The target is a BLUF domain-containing protein from Methylibium, a member of a family known for sensing blue light through a bound flavin. The sequence used here may be just one domain of the protein.

Target sequence: MTTLSQFLYLSQVRGDKPFETIAEVVAEARRLNAEQSITGVLVFDGAQVCQYVEGEPGAIDALIERLVVDQRHEKLQVLHHGPLPGERRFAGWRLGYLMLDDGGDLTRFDALGGEDAIASFLEQLPWVDLEP

Starting binder, a helical minibinder of 94 residues: GVTLEDAERFVREEMKKFSKGYKKALETGEYNDKRKLRQRFFRLAVIKGLAEAWKEERPELYELVIEMFNKLYEEVKDKHPEVVEKYKKIILGE

Co-folded model of the target and the binder:
């Protein structure tokens, strides 16, 4: 039995049209992640993304390789990459929106690492406007 | 990259979800909450971004988003004018 991987990162959307860019990224990611059985959440705050993903180790590794070379974002900061200690947390891959005016702050994760970063991210999800 | 098929799927799926949530939001008075209203406009702005990028190839996607914005605008313009006018500029490109 293969233990699943999980991966959490923060990055900044590059360019002067972040809404267009993120919509393109999401449209592409929904197809690719469904094909590769990658589940999780991508959170966008208007400038930055924080994404948590879980799936087969090979699929997660391939996703990371694509992220490293993707010119649509910059300042990629890996917060955690490792085995998923239990079963998946998400049934699918979802887009969420976090409004800075509402007290959310994606940058609060950059001082954390490992399982603490995962826990902090999950605690933020109630403030995120998640798609159904 | 994103294909036209991917873009159309994204816009139509997001607008379908938005329309379902919109009906519920009207029924429950959700848009009296400024935070919820900002979240709905923010979501529309993202959908509009991709619809506008493909406007020449599939203008009906852009029209779908603008139609929904105008409908929401007419419902909420008196409730939270500062939020509404901000997103009018963002979504209509003014």
């Amino acid at each position: 039995m293969t233990t699943l991987s999980q991966f959490l990162y923060l990055s900044q959307v590059r360019g002067d049209k972040p809404f267009e860019t993120i919509a393109e990224v999401v449209a592409e990611a929904r197809r690719l992640n469904a094909e590769q059985s990658i589940t999780g959440v991508l959170v966008f705050d208007g400038a930055q993304v924080c994404q948590y993903v879980e799936g087969e180790p090979g699929a997660i590794d391939a996703l990371i390789e694509r992220l490293v070379v993707d010119q649509r974002h910059e300042k990629l900061q890996v917060l955690h990459h490792g085995p998923l200690p239990g079963e998946r947390r998400f049934a699918g891959w979802r887009l969420g929106y976090l409004m800075l005016d509402d007290g959310g702050d994606l940058t609060r994760f950059d001082a954390l690492g490992g399982e603490d970063a995962i826990a902090s991210f999950l605690e933020q999800l109630p403030w995120v406007d998640l798609e159904p | 990259g994103v294909t036209l098929e991917d873009a159309e799927r994204f816009v139509r799926e997001e607008m379908k979800k938005f329309s379902k949530g919109y009906k519920k939001a009207l029924e429950t008075g959700e848009y009296n909450d400024k935070r919820k209203l900002r979240q709905r406009f923010f979501r529309l702005a993202v959908i509009k971004g991709l619809a506008e990028a493909w406007k020449e190839e599939r203008p009906e996607l852009y029209e779908l988003v603008i139609e929904m914005f105008n409908k929401l605008y007419e419902e909420v313009k008196d409730k939270h004018p500062e939020v509404v006018e901000k997103y009018k500029k963002i979504i209509l490109g003014e």

The site spans a target helix running through F19, A23, A27 and R31, neighbouring strands that carry F44 and Y97, and acidic loops around D101 and D129. Each step alters the parent, meaning the best design so far, and is compared with it. All structures and outcomes here are computed, and none was measured in the lab.

## Step 1: E14W and V46S

The binder's E14 forms a salt bridge with target R30, while its V46 nestles among target F19, I22, A23, F44 and Y97. With tryptophan and serine in their places, predicted binding is sharply reduced, and the parent stays.

The variant cannot be placed reliably on the target. Losing a charge pair and putting a hydroxyl into a greasy patch could each be costly, and this step cannot separate them.

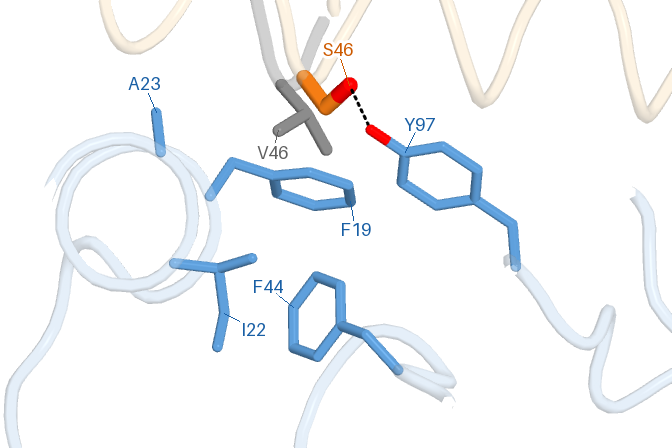
V46S beside target F19, I22, A23, F44 and Y97, with the old side chain in gray, the new one in orange and target residues in blue. Only one of the repeated predictions is pictured each time, with dashes for its possible hydrogen bonds; the text follows the consensus of the predictions, so the two can differ.

## Step 2: F10T

The ring of binder F10 lies along the target helix, against A23, V26, A27 and R30. Threonine here makes a poorer predicted binder and is dropped.

T10 only grazes target A27, and the salt bridge from binder K17 to target E131 disappears. A short, branched side chain probably cannot cover the surface that the flat ring does.

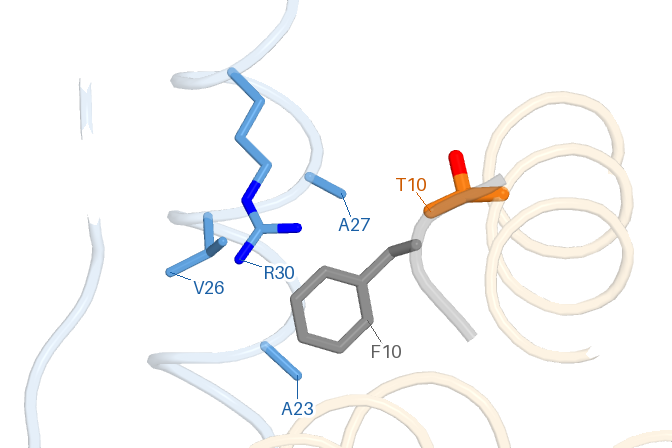
F10T with target A23, V26, A27 and R30.

## Step 3: R38H and L50R

Binder R38 pairs with the target's acidic D101 and D102, and binder L50 rests against target A23 and E24. When both change, the modelled interface deteriorates badly, so neither change is kept.

No dependable binding arrangement emerges. Histidine is shorter than arginine and mostly uncharged, which may break the salt bridges, while R50 could bring a charge too close to the nonpolar A23.

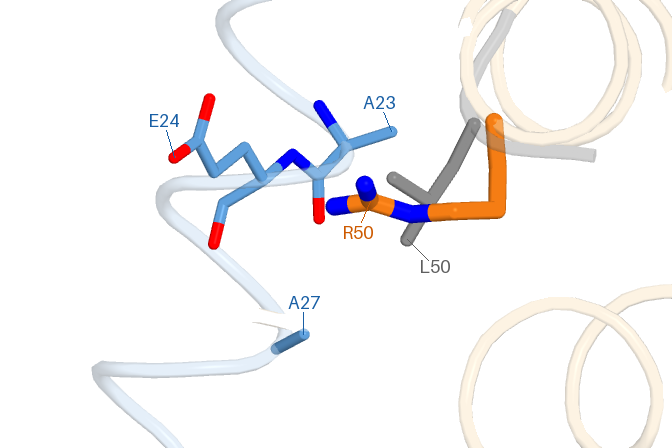
L50R with target A23, E24 and A27.

## Step 4: R35E and R43D

Two binder arginines turn acidic. R35 touches target D102 and W127. R43 leans on target Y97 and holds D129 through both a salt bridge and a hydrogen bond to its backbone. Predicted affinity decreases, and the parent remains.

The variant's position on the target is uncertain. Repulsion is a likely explanation, since both new negative charges would face acidic loops.

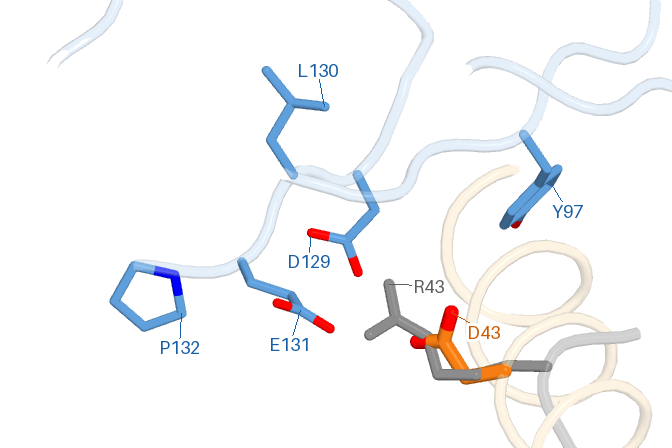
R43D with target Y97, D129, L130, E131 and P132.

## Step 5: G49R and I90Y

Binder G49 just brushes target E20, and binder I90 contacts target F19. With larger residues at both positions, the modelled interaction gets weaker and the pair is discarded.

There is no trustworthy model of this complex. Arginine might in principle pair with E20, but either new side chain could crowd this end of the target helix.

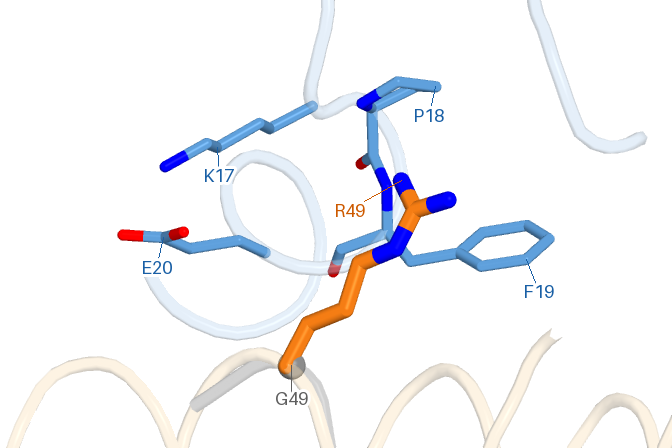
G49R, with the variant laid onto the parent's pose, near target K17, P18, F19 and E20.

## Step 6: Q39N and R43K

Binder Q39 sits against target D129, which binder R43 also engages alongside Y97. After these two conservative changes, predicted binding is essentially unchanged, and the parent is retained.

N39 lightly touches target M99, D102 and D129. K43 keeps the Y97 contact and the D129 salt bridge but loses the backbone hydrogen bond. This suggests that a long, positive side chain matters more at 43 than that particular bond.

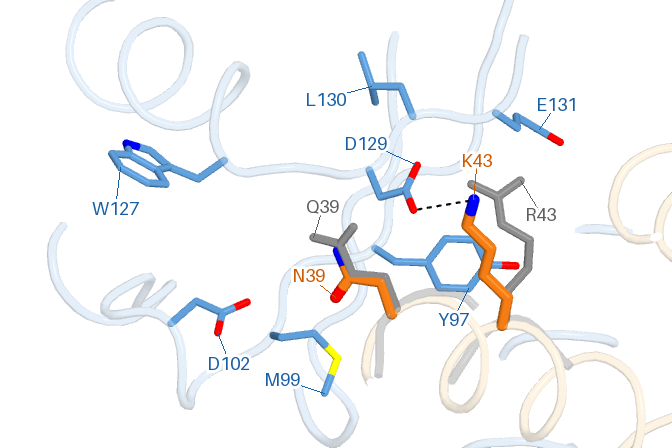
R43K and Q39N with target Y97, M99, D102, W127 and D129.

## Step 7: F42A and W54Y

Binder F42 spreads across target F19, F44, D45, G46, Y97 and M99, whereas binder W54 has no lasting contact with the target. Predicted binding is greatly improved, and this variant becomes the parent.

A42 touches only target Y97 and M99, and Y54 stays out of the interface. Elsewhere, binder G1 gains a hydrogen bond to target R31, V2 meets target E28, and K17 trades its salt bridge with target E131 for a hydrogen bond to the P132 backbone. Removing the ring may let the binder settle more comfortably, although W54Y could contribute through the binder's own fold.

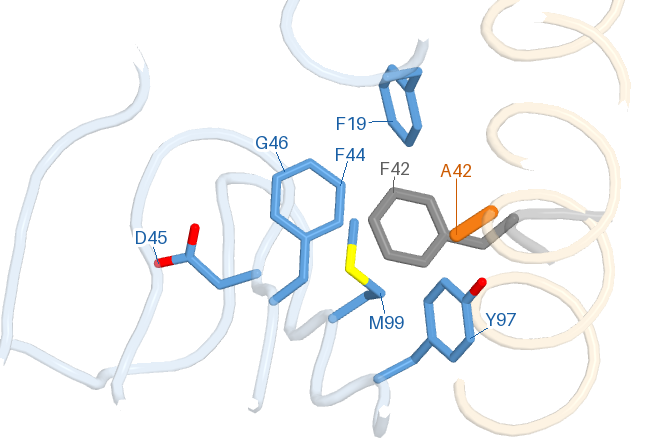
F42A with target F19, F44, D45, G46, Y97 and M99.

## Step 8: G1H and A45H

The backbone of binder G1 hydrogen-bonds to target E28 and R31, and binder A45 touches target F19. Histidine at both positions gives a much poorer predicted binder, so the parent stands.

H1 loses those bonds and only skims E28, while H45 still contacts F19. Binder D6 and F10 also lose their close contact with target R31 and R30, respectively. Either added ring might be nudging the binder's first helix out of place.

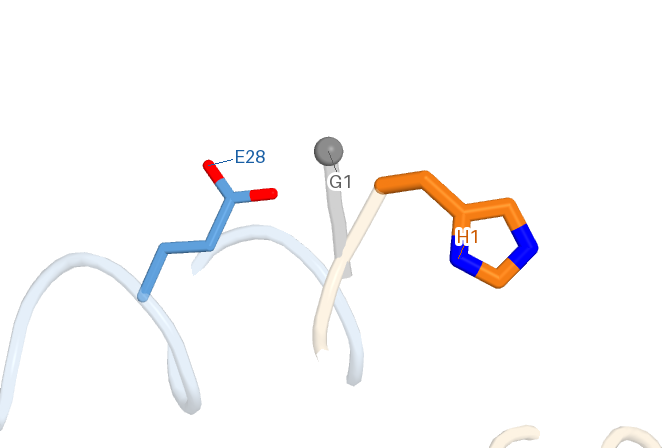
G1H near target E28, with the old binder laid onto the new pose.

## Step 9: L37K

Binder L37 makes no consistent contact with the target. With lysine there, predicted affinity decreases, and the change is set aside.

K37 does not engage the target either, yet distant contacts fade, including the hydrogen bond from binder G1 to target E28. Local contacts do not explain this result. The leucine may help support the binder's own structure.

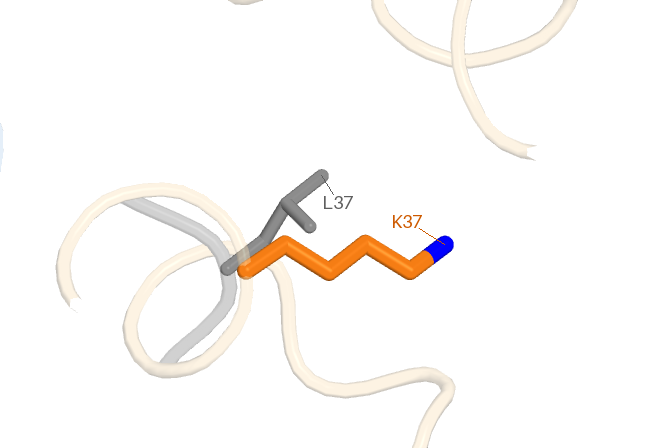
L37K, with no target residue close enough to be drawn.

## Step 10: R35M and V46Y

In this parent, binder R35 lies against target W127 and hydrogen-bonds to its backbone, while binder V46 sits among target F19, A23, F44 and Y97. The modelled interaction gets far weaker, and both changes are rejected.

The variant finds no convincing placement. Methionine cannot supply arginine's hydrogen bond, and tyrosine may be too large for the space that valine fills.

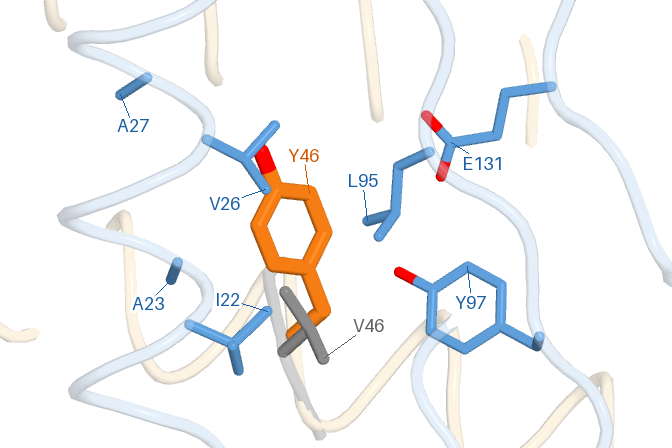
V46Y, with the variant laid onto the parent's pose, near target I22, A23, V26, A27, L95 and Y97.

## Step 11: A42Y

Binder A42 touches target Y97 and M99. Changing it to tyrosine reduces predicted binding severely, so alanine stays.

The complex can no longer be modelled with confidence. Phenylalanine was accommodated here in the starting design, but tyrosine adds a hydroxyl in what may already be tight quarters. Together with step 7, this suggests that the position favors a small side chain.

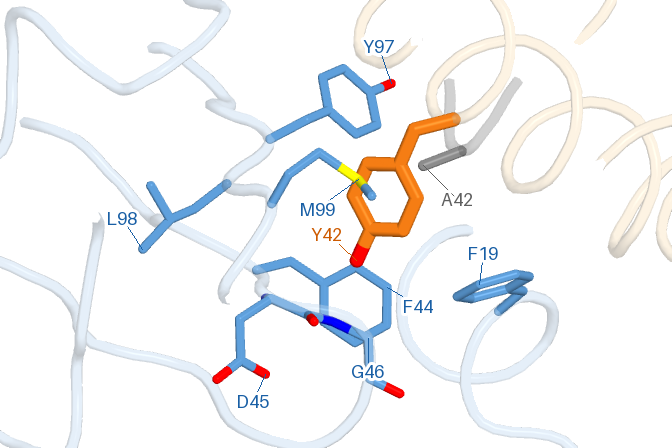
A42Y with target F19, F44, D45, G46, Y97 and M99.

## Step 12: Q39M

Binder Q39 now hydrogen-bonds to the backbone of target Y97 as well as touching D129. With methionine, the modelled interface deteriorates substantially, and the change is not carried forward.

M39 still touches D129, but the hydrogen bond is gone, and binder Y87 loses contact with target F19. Since asparagine was tolerated in step 6, a polar amide probably suits this spot, next to target backbone and an acidic side chain, better than a greasy group does.

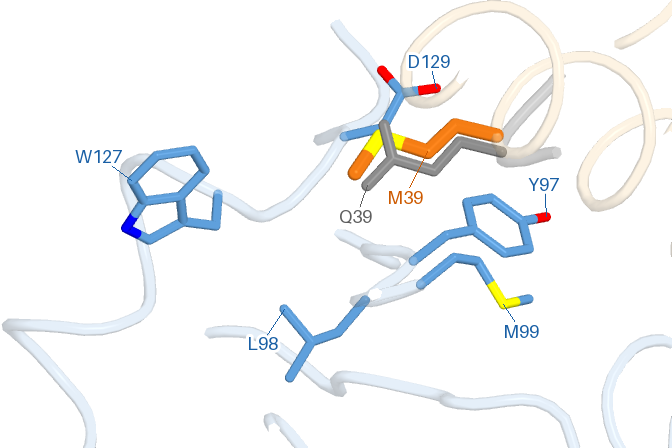
Q39M with target Y97, L98, M99, W127 and D129.

## Step 13: D33E

D33 lies in a binder loop and has no steady partner on the target. Lengthening it to glutamate increases predicted affinity, making this the new parent.

E33 also stays clear of the target. Binder R38 gains a hydrogen bond to the backbone of target L100 and loses its salt bridge with D101. Binder V2 reaches target A27 and K17 settles against target E131, while the bonds from K17 and Q39 to the target's P132 and Y97 backbones lapse. The benefit seems indirect, and these exchanges do not clearly account for it.

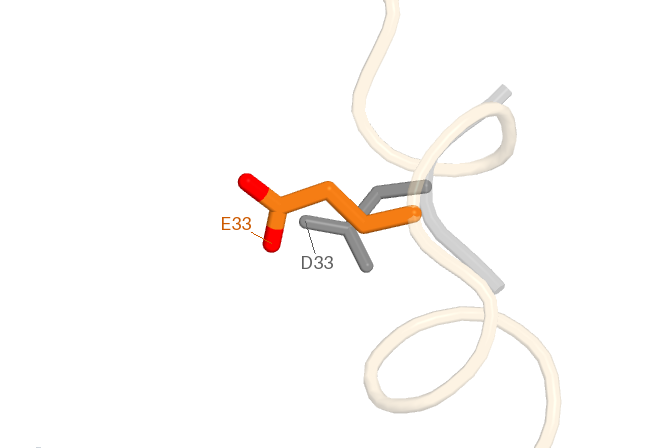
D33E, with no target residue near enough to be drawn.

## Step 14: F10I

Binder F10 covers target V26, A27 and R30 in the current parent. The isoleucine variant is a far poorer predicted binder and is not kept.

Its placement on the target is unresolved. Being hydrophobic is apparently not enough here. Like threonine, isoleucine branches close to the backbone and lacks the ring's reach and flat face.

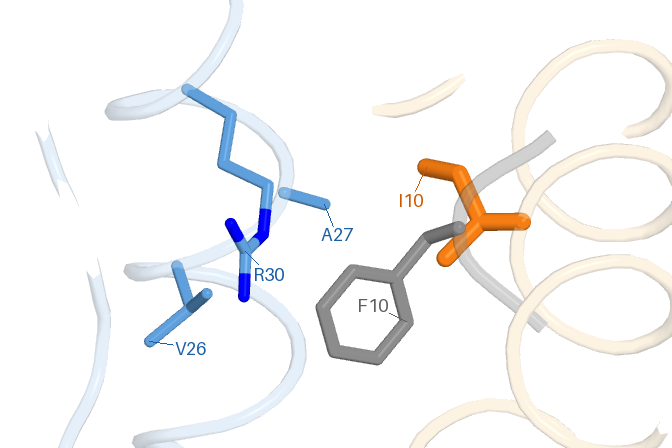
F10I with target V26, A27 and R30.

## Step 15: F10W and R43Y

Binder F10, on the target helix, changes together with binder R43, which contacts target Y97 and E131 and bonds to D129. Predicted affinity decreases steeply, leaving the parent in place.

No reliable pose is found. Tryptophan keeps an aromatic face but may be too bulky, and tyrosine cannot form the D129 salt bridge. Either could be responsible.

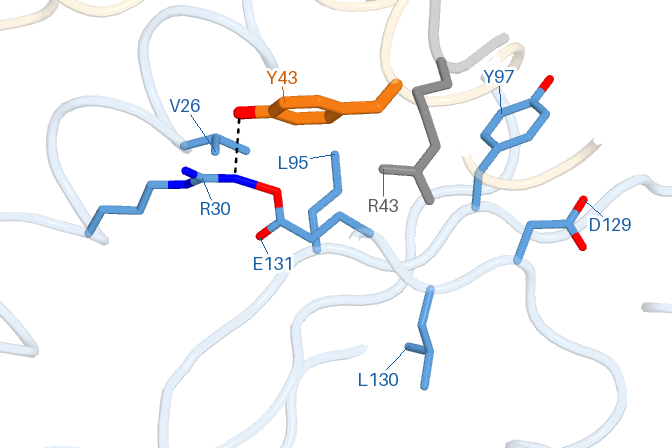
R43Y with target V26, R30, Y97, D129 and E131.

## Step 16: R43A and Y87D

Here binder R43, the partner of target D129, becomes alanine, and binder Y87, which rests on target F19, becomes aspartate. The modelled interaction gets much weaker, and the pair is abandoned.

The prediction does not settle on a bound arrangement. Alanine offers neither charge nor reach, and aspartate is probably an unfavorable neighbour for a phenyl ring.

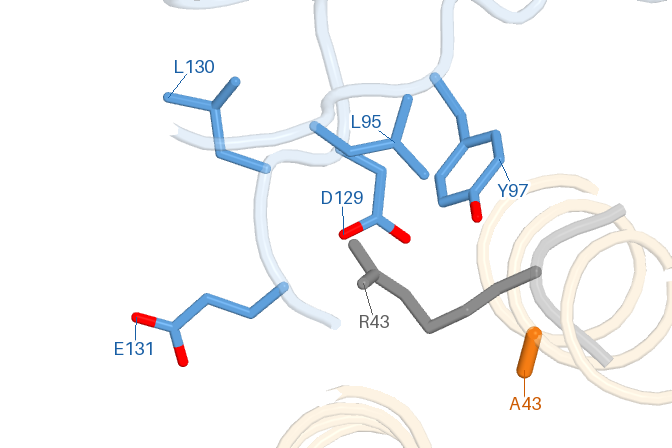
R43A with target L95, Y97, D129, L130 and E131.

## Step 17: V46R and L50T

Binder V46 occupies the patch formed by target F19, I22, A23, F44 and Y97, while binder L50 now only grazes target A23, E24 and A27. Predicted binding is heavily reduced, so the parent is unchanged.

Once again the complex is too uncertain to read contacts from. A long, charged arginine in a nonpolar hollow is the likelier problem, though L50T is not tested separately.

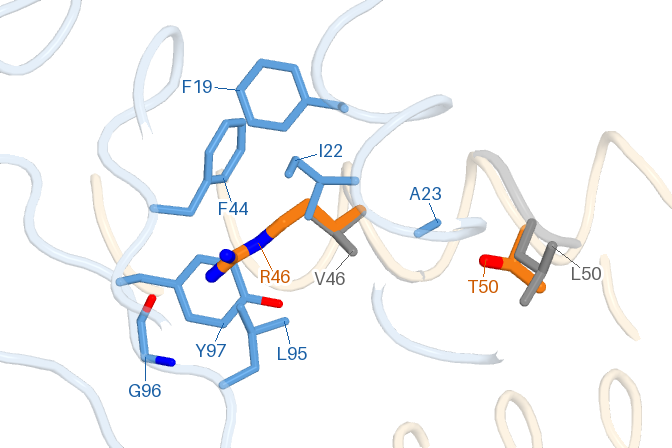
V46R and L50T, with the variant laid onto the parent's pose, near target F19, I22, A23, F44 and Y97.

## The overall best

The best design comes from step 13 and carries D33E, F42A and W54Y. It is a far better predicted binder than the start, with a confidently modelled interface.

Its sequence: GVTLEDAERFVREEMKKFSKGYKKALETGEYNEKRKLRQRFARLAVIKGLAEAYKEERPELYELVIEMFNKLYEEVKDKHPEVVEKYKKIILGE

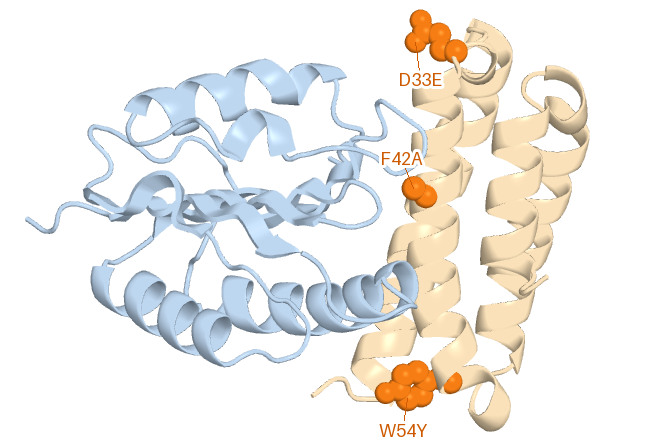
The whole final complex, with the target in pale blue, the binder in pale orange and the side chains that differ from the start as orange spheres.

## What this target wants

The predictions favor a compact nonpolar side chain at binder position 46, facing target F19, I22, A23, F44 and Y97. Variants with serine, tyrosine or arginine there all fare far worse, though each carries a second change. Nearby, they favor alanine at binder 42 and disfavor tyrosine, with binder A45, Y87 and I90 covering target F19.

Along the target helix, phenylalanine is the preferred residue at binder 10, where branched replacements lower predicted affinity. Around it, binder D6 pairs with target R31, E13 and E14 pair with target R30, and the backbone of G1 bonds to target E28 and R31.

At the acidic loops, the models favor positive and polar partners. Binder 43 suits arginine or possibly lysine against target D129, and binder R40 bridges to target D129 and E131. Binder R35, R38 and Q39 donate hydrogen bonds to the target backbone at W127, L100 and M99, respectively.

The predictions argue against acids facing those loops, a greasy residue at binder 39, and polar or oversized groups in the hydrophobic patch. Positions outside the interface deserve care too, as they favor glutamate over aspartate at binder 33 and leucine over lysine at 37.